The binder, an antibody Fv, covers a patch of the phosphocarrier protein HPr from Eubacteriales formed by two helices and their adjoining loops. One side offers methionine, histidine and tyrosine side chains, while the other is rich in acidic residues.

Target sequence: MVKQEIVVNNQSGLHARPANEFVKMAAHYPCKVTLAKGSKNYNGKSIVSVLSACVKCGSSIEIVCDGEQEEEALRDLVQAVKSGLGE

Starting Fv: VH: QVQLQQSGAELVKPGASVKLSCTPSGFSSSNVQLQWVKQRPEQGLEWIGRIFITINFPKYDPKFQGKATITADTSSNTAYLQLSSLTSEDTAVYYCASRQYKKKTRQYVTYWGQGTTVTVSS VL: DIEMTQSPSSLGVSVGEKVTMSCKSSQNLLVSNTKKNLLAWYQQKPGQSPKLLIYWASTRASGVPDRFTGTGSGTDFTLTISSVKAEDLAVYYCQQSYLSPLTFGAGTKLELK

Structure prediction before any mutation:
């Protein structure tokens, strides 16, 4: 299990297309992908779960990857968030 | 029934190009990571690269940069491996593979295609 | 790239023997938080596609007999077959899944004396 905290800086946060971009990428890795925000955990491979996290621009989240390719998944997902998820 | 169906054998001339295909079926999700692996006659396995089919997002071993091009057609759910400027060194069996986590059994399974033989001869 | 080194390259055995083979990585494959080593072993018989035997260095895949045991941690890994059967004659490959490229070792060929 590996994890990294990151600030979401794109204007929409994890809503609409940015949320879909994140979920589609996460779904390709064999490892489990979890978003942690506050005291709650969300399934990073579920669009419904990610939207329910209500991650806004400026929010801090923790991306958690557990399983095969967990290091690659974390790096790729963190880079995608840092790059603005198409925004 | 989960399968990775690969295209048929290829006999090609040096300097030509070839395009191989791999089509997943029976997977629970269309978000498939598909890997390409090369095996020369009586040699080991070499990882070429992988692709995320539904977003057409490839990654390569640097050794295959310029030789291999990995693409996907999201409408047909098919991945492709194109090999350019063929030489005798490209004579090999090419496999596609995908590793899946089975939630019900909490185990990993790796699915392999049957392999496609490419023969480069003058 | 993470380099994977297997030894020996080939190994002659009789049915019923215990055998071991080695896989070494150029980088640590242990994730300290989960204590998982991102190392897999594959078996490949002539004319067949590879088959997953072991993942996380020591977890047997479904349907793999108990005579196959993976051990090791960090950079040094071992596959052991406690009592070789004729059906175990194959080439064995290790592969790391820590980072792309997901490199294989060169293989250890198990053959009859």

Binder residues are marked HC (heavy chain) or LC (light chain), and unmarked residues belong to HPr. Numbering runs sequentially along each chain rather than following an antibody scheme. All structures and outcomes here are computed, so each verdict rests on a prediction and not on an assay.

## Candidate 1: HC Q33N

HC Q33N is predicted to bind far worse than the starting design. In CDR-H1, HC Gln33 hydrogen-bonds to Gln69 and the backbone of His28. Asparagine keeps the amide but is one carbon shorter, so it may fall short of these partners, although the variant cannot be placed reliably enough to tell.

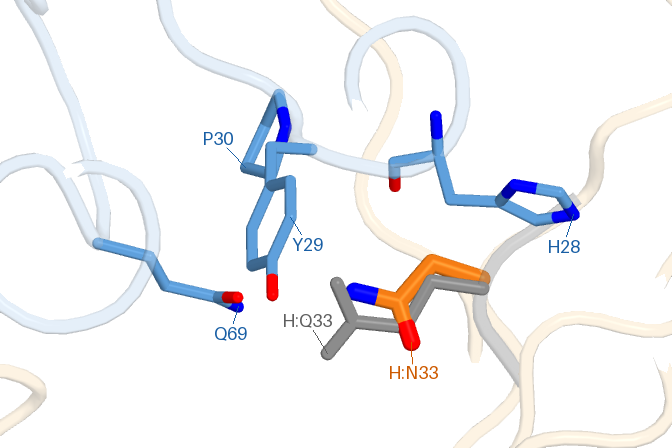
HC Q33N overlaid on the earlier pose, with the old side chain gray, the new one orange and target His28, Tyr29, Pro30 and Gln69 blue. Throughout, dashed lines are the polar contacts of just the one model drawn; the text goes by what most predictions agree on, which may be fewer bonds.

## Candidate 2: HC T54R

HC T54R is expected to reduce affinity sharply. HC Thr54, in CDR-H2, hydrogen-bonds to His28, and with arginine no dependable binding arrangement emerges. A long, positive side chain may fit poorly so close to His28 and Lys24.

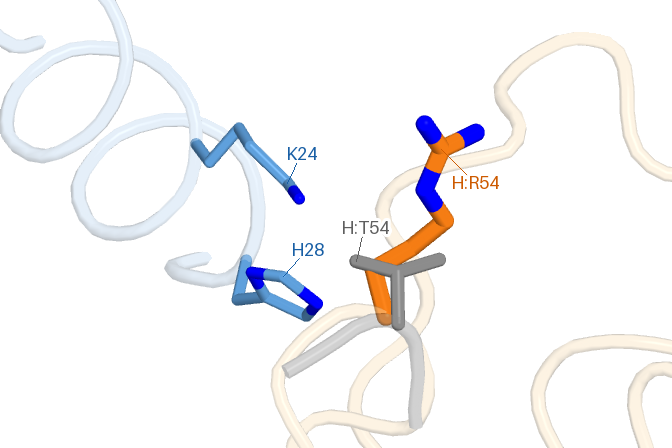
HC T54R overlaid on the earlier pose beside target Lys24 and His28.

## Candidate 3: HC V32L

With HC V32L, predicted binding is essentially unchanged. Valine and leucine both only graze His28 from CDR-H1, so the extra carbon appears to add little. Elsewhere, HC Lys59 gains packing against Glu72 while some contacts with Glu68 and Arg75 disappear. The change is not kept.

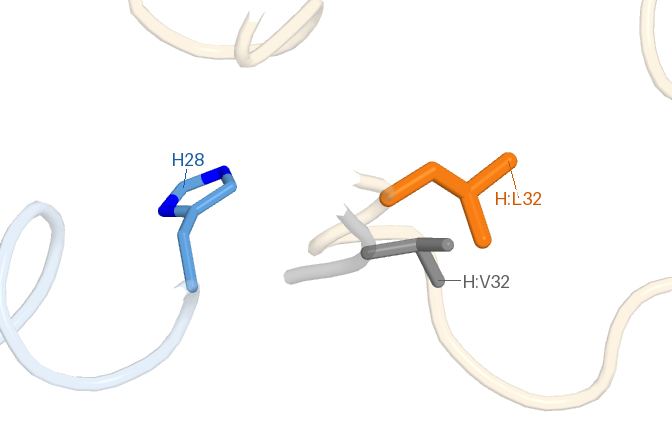
HC V32L next to target His28.

## Candidate 4: HC Y108K

HC Y108K is predicted to bind about as well as the current lead and is set aside. In CDR-H3, HC Tyr108 rests against Pro30 and Glu68 and hydrogen-bonds to their backbones. Lysine instead forms a salt bridge with Glu68, which may offset the loss of the ring's contacts.

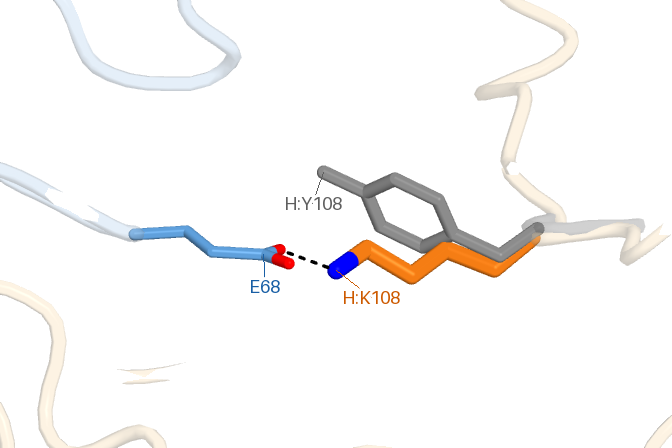
HC Y108K near target Glu68, with the old binder overlaid on the new pose.

## Candidate 5: LC Y98H

LC Y98H leaves expected affinity about level and is not adopted. LC Tyr98, in CDR-L3, lies against Glu71, whereas histidine only brushes Gln69, Glu70 and Glu71. The tyrosine's packing seems dispensable, though several other contacts also shift.

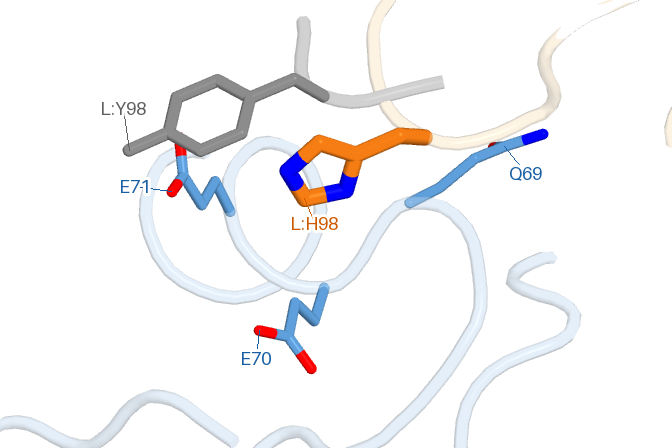
LC Y98H beside target Gln69, Glu70 and Glu71.

## Candidate 6: HC R99T with LC K36Y/L38K

Combining HC R99T with LC K36Y/L38K is predicted to impair binding severely. HC Arg99, in CDR-H3, forms a salt bridge with Glu68. In CDR-L1, LC Lys36 has no lasting contact and LC Leu38 skims the stretch from Gly67 to Glu70. The variant's placement is uncertain, and the damage cannot be assigned to any one change.

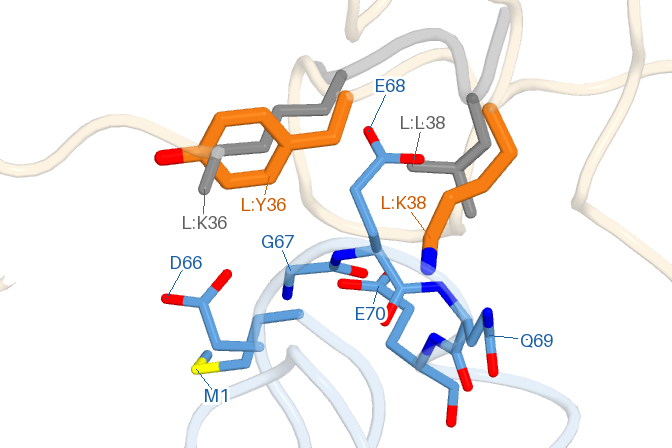
LC K36Y/L38K overlaid on the earlier pose near target Met1 and Asp66 through Glu70.

## Candidate 7: HC I55A

HC I55A is expected to reduce affinity greatly. HC Ile55, in CDR-H2, nestles against Lys24, Met25 and His28. Alanine gives no trustworthy model of the complex, plausibly because a methyl group cannot cover this partly nonpolar helix face.

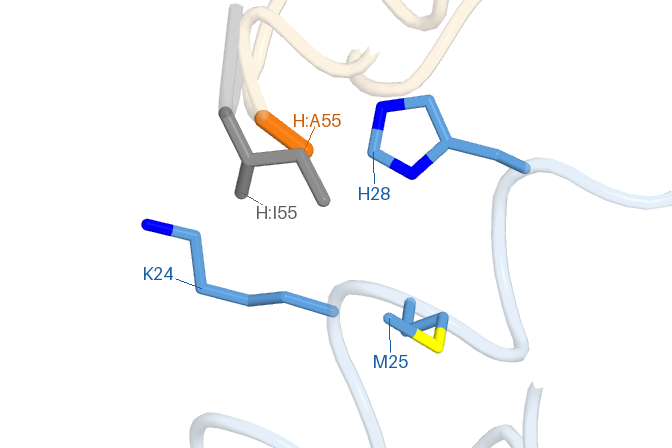
HC I55A overlaid on the earlier pose by target Lys24, Met25 and His28.

## Candidate 8: HC S30T/N31R with LC N33S

HC S30T/N31R with LC N33S is predicted to improve binding and becomes the current lead. In CDR-H1, HC Thr30 now just reaches His28, and HC Arg31 retains the asparagine's packing against Ala27 and His28. In CDR-L1, LC Ser33 hydrogen-bonds to Asp66, replacing a bond to the Met1 backbone. A hydroxyl is a good partner for a carboxylate, but any of the three changes could contribute.

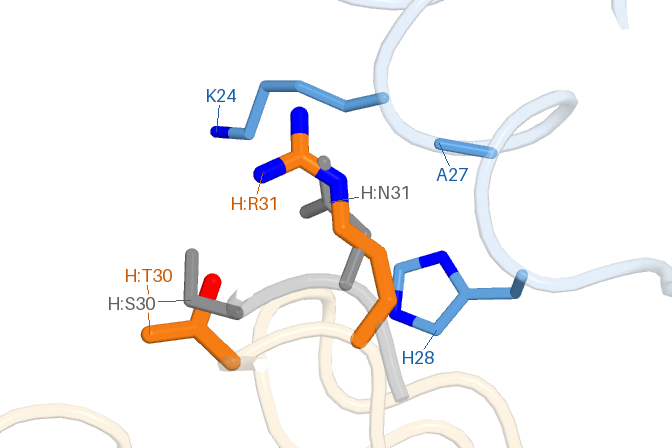
HC S30T/N31R beside target Lys24, Ala27 and His28.

## Candidate 9: HC I55W with LC S33H/S100G

A design adding HC I55W and LC S33H/S100G is predicted to bind much worse. It has no reliable placement, so only the old contacts offer clues. Tryptophan may crowd the helix where HC Ile55 fits, histidine may disrupt the bond from LC Ser33 to Asp66, and glycine removes the hydroxyl that LC Ser100 offers Glu72 from CDR-L3.

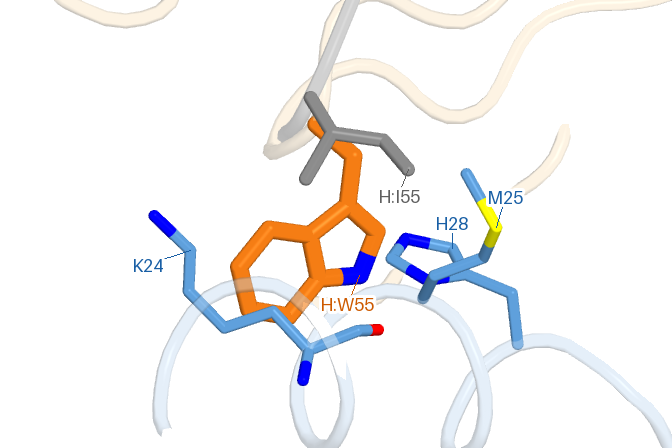
HC I55W overlaid on the earlier pose near target Lys24, Met25 and His28.

## Candidate 10: HC Q33N/N56R with LC T34V

Together, HC Q33N/N56R and LC T34V are expected to enhance affinity, and all three carry forward. In CDR-L1, LC Val34 sits against Gly67, which threonine hardly reaches, and a glycine's exposed backbone may suit a small nonpolar neighbor. HC Arg31 gains a hydrogen bond to the Ala27 backbone, while HC Arg56, like the asparagine before it, makes no stable contact.

HC Asn33 gives up the bonds to His28 and Gln69, so they are not essential here. The same change fares badly alone in candidate 1, suggesting that its effect depends on the surrounding sequence.

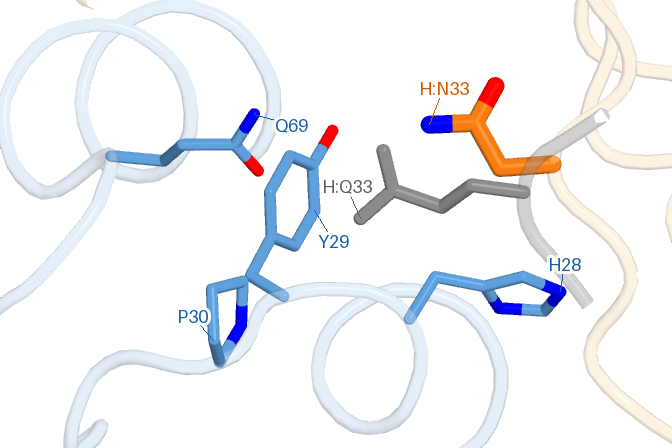
HC Q33N with target His28, Tyr29, Pro30 and Gln69.

## Candidate 11: HC T54D

HC T54D is predicted to bind better and takes over as the current lead. Aspartate preserves the hydrogen bond to His28, and its carboxylate may accept that bond more strongly than threonine's hydroxyl does. A preference for a short acceptor would also fit the arginine result in candidate 2. Meanwhile LC Leu38 gains packing against Gln69, HC Arg50 loses its bridge to Glu72, and HC Ile55 no longer rests on His28.

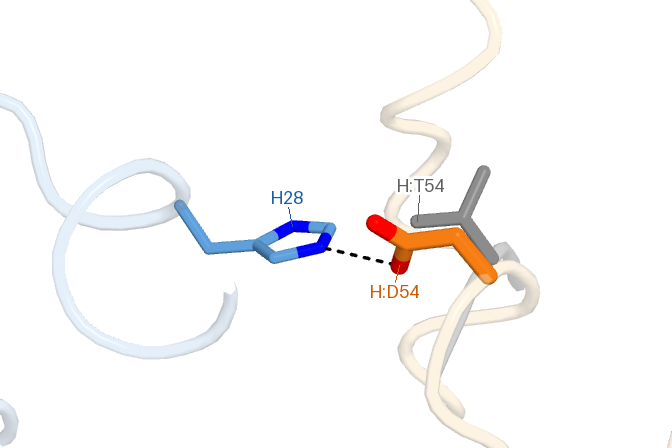
HC T54D beside target His28.

## Candidate 12: HC I55R

A steep drop in affinity is expected from HC I55R. In the current lead, HC Ile55 covers Lys24 and Met25, whereas the arginine variant cannot be positioned with confidence. With alanine also faring poorly, as does tryptophan in a combination, the site appears to favor a medium-sized hydrophobic residue.

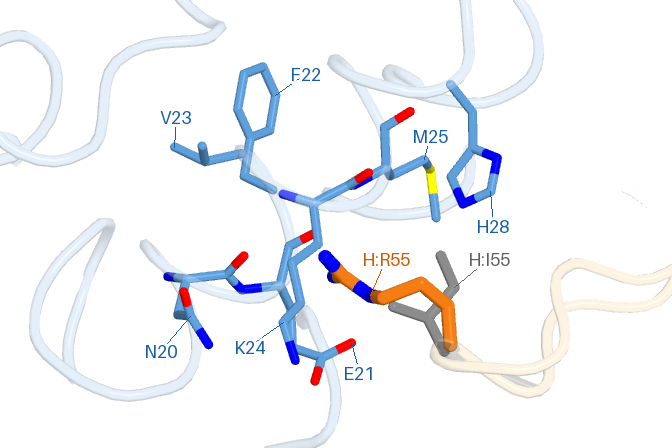
HC I55R overlaid on the earlier pose beside target Asn20 through Met25 and His28.

## Candidate 13: HC R50E

HC R50E is predicted to impair binding greatly. HC Arg50, in CDR-H2, forms a salt bridge with Asp76. Glutamate pairs with Arg75 instead, but also puts negative charge next to Asp76. On this mostly acidic helix, the repulsion and the lost bridge probably outweigh the new pairing.

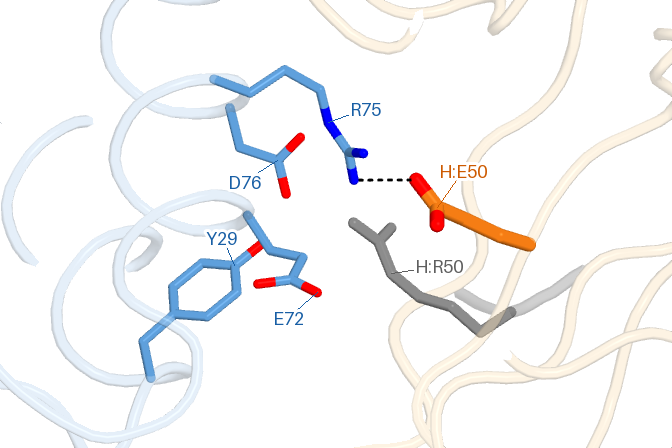
HC R50E with target Tyr29, Glu72, Arg75 and Asp76.

## Candidate 14: HC R50K with LC S33T/S97L

HC R50K with LC S33T/S97L is expected to reduce affinity. HC Lys50 bridges to Glu72 as well as Asp76, LC Thr33 keeps the bond to Asp66, and LC Leu97 in CDR-L3 only grazes Gln69, as serine does. These contacts do not explain the decline.

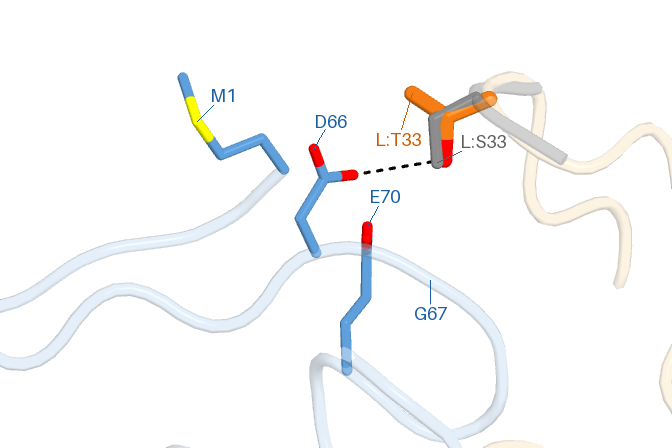
LC S33T near target Met1, Asp66, Gly67 and Glu70.

## Candidate 15: HC F52K/F57E with LC S97D

With HC F52K/F57E and LC S97D, the Fv is predicted to bind far worse. In the current lead's CDR-H2, HC Phe52 lies against His28 and Tyr29, and HC Phe57 against Met25 and Asp76. The variant docks differently: HC Lys52 pairs with Glu71, HC Glu57 finds no steady partner, and LC Asp97 brushes Met1. Replacing the rings with charges may remove packing that sets the orientation, though no change is isolated.

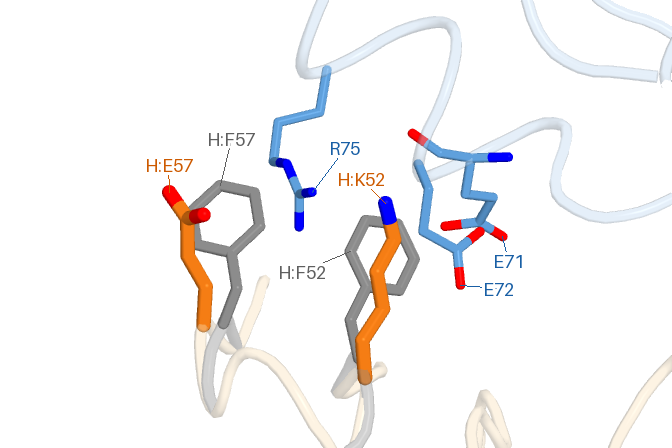
HC F52K/F57E near target Glu71, Glu72 and Arg75, with the old binder overlaid on the new pose.

## Candidate 16: HC F52G with LC L38I/S100G

HC F52G plus LC L38I/S100G is predicted to impair binding heavily. HC Gly52 loses the ring's packing against His28 and Tyr29, LC Ile38 keeps Glu68 but not Gln69, and LC Gly100 holds Glu72 through its backbone alone. HC Arg50 also switches from Asp76 to Glu72. Each change thins the interface, so the cost may be shared.

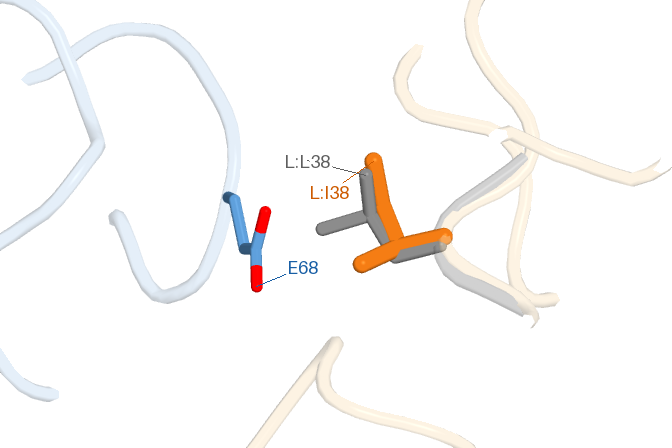
LC L38I beside target Glu68, with the old binder overlaid on the new pose.

## Candidate 17: HC K59S/R99Y with LC K36P

HC K59S/R99Y with LC K36P is expected to reduce affinity by a wide margin. Serine loses the salt bridges that HC Lys59 makes from CDR-H2 to Glu72 and Asp76, while HC position 99 has no steady contact before or after. LC Pro36 skims Glu68 and may reshape CDR-L1, where LC Lys35 takes over Asp66 and Gly67 from LC Ser33 and LC Val34. Both the lost charge and the altered loop are plausible causes.

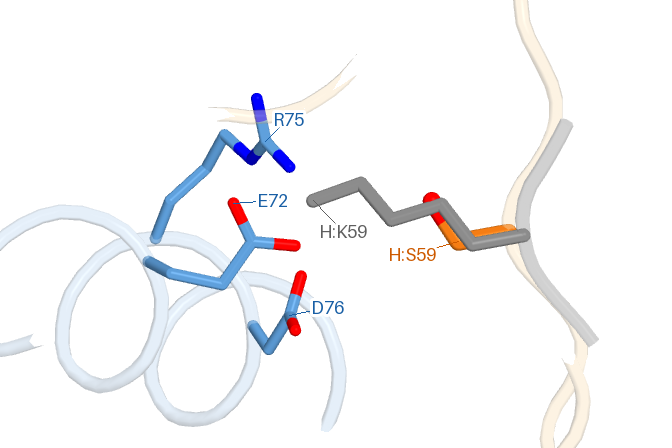
HC K59S with target Glu72, Arg75 and Asp76.

## Candidate 18: LC Y98S

LC Y98S makes little difference to predicted binding and is not retained. Serine trades the tyrosine's packing against Glu71 for glancing contact with Gln69, Glu71 and Glu72. As with histidine, the result suggests that this packing contributes little.

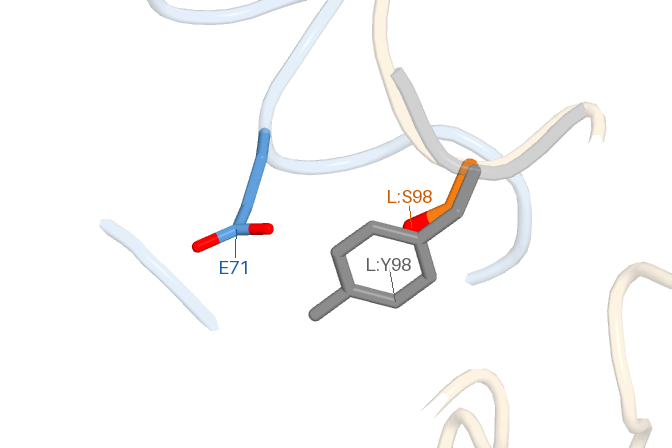
LC Y98S next to target Glu71.

## What the predictions favor

The best design overall is candidate 11, which carries HC S30T/N31R/Q33N/T54D/N56R and LC N33S/T34V and is predicted to bind far better than the start.

Final Fv: VH: QVQLQQSGAELVKPGASVKLSCTPSGFSSTRVNLQWVKQRPEQGLEWIGRIFIDIRFPKYDPKFQGKATITADTSSNTAYLQLSSLTSEDTAVYYCASRQYKKKTRQYVTYWGQGTTVTVSS VL: DIEMTQSPSSLGVSVGEKVTMSCKSSQNLLVSSVKKNLLAWYQQKPGQSPKLLIYWASTRASGVPDRFTGTGSGTDFTLTISSVKAEDLAVYYCQQSYLSPLTFGAGTKLELK

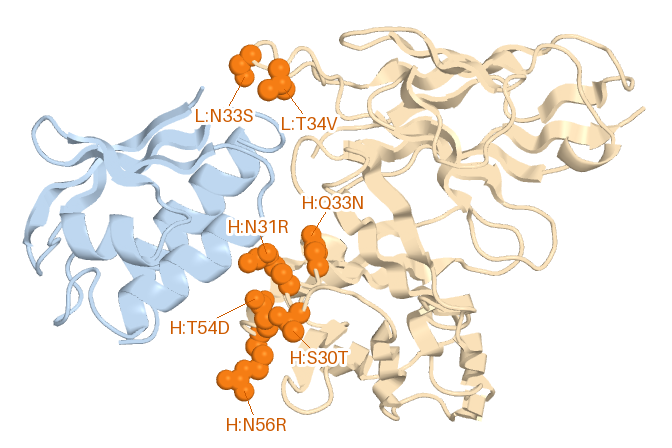
The whole final complex, with HPr pale blue, the Fv pale orange and side chains that differ from the start as orange spheres.

From Lys24 to Tyr29, the predictions favor close packing by a medium hydrophobic residue at HC 55 and, on the evidence of combined changes, aromatic rings at HC 52 and HC 57. His28 is best served by a short hydrogen-bond acceptor at HC 54, where aspartate gives the only gain traced to a single change. Around Glu72 and Asp76, the favored partners are positive HC Arg50 and HC Lys59, alongside the hydroxyl of LC Ser100 and packing from LC Leu99.

Along the loop from Asp66 to Gln69, the best model uses small polar LC Ser33 and nonpolar LC Val31, LC Val34 and LC Leu38, with LC Trp56 and HC Tyr108 meeting Glu68. HC 108 also tolerates lysine, HC 32 leucine, and LC 98 histidine or serine. The predictions argue against negative charge at HC 50, arginine at HC 54 or HC 55, and shrinking or charging the hydrophobic residues of CDR-H2.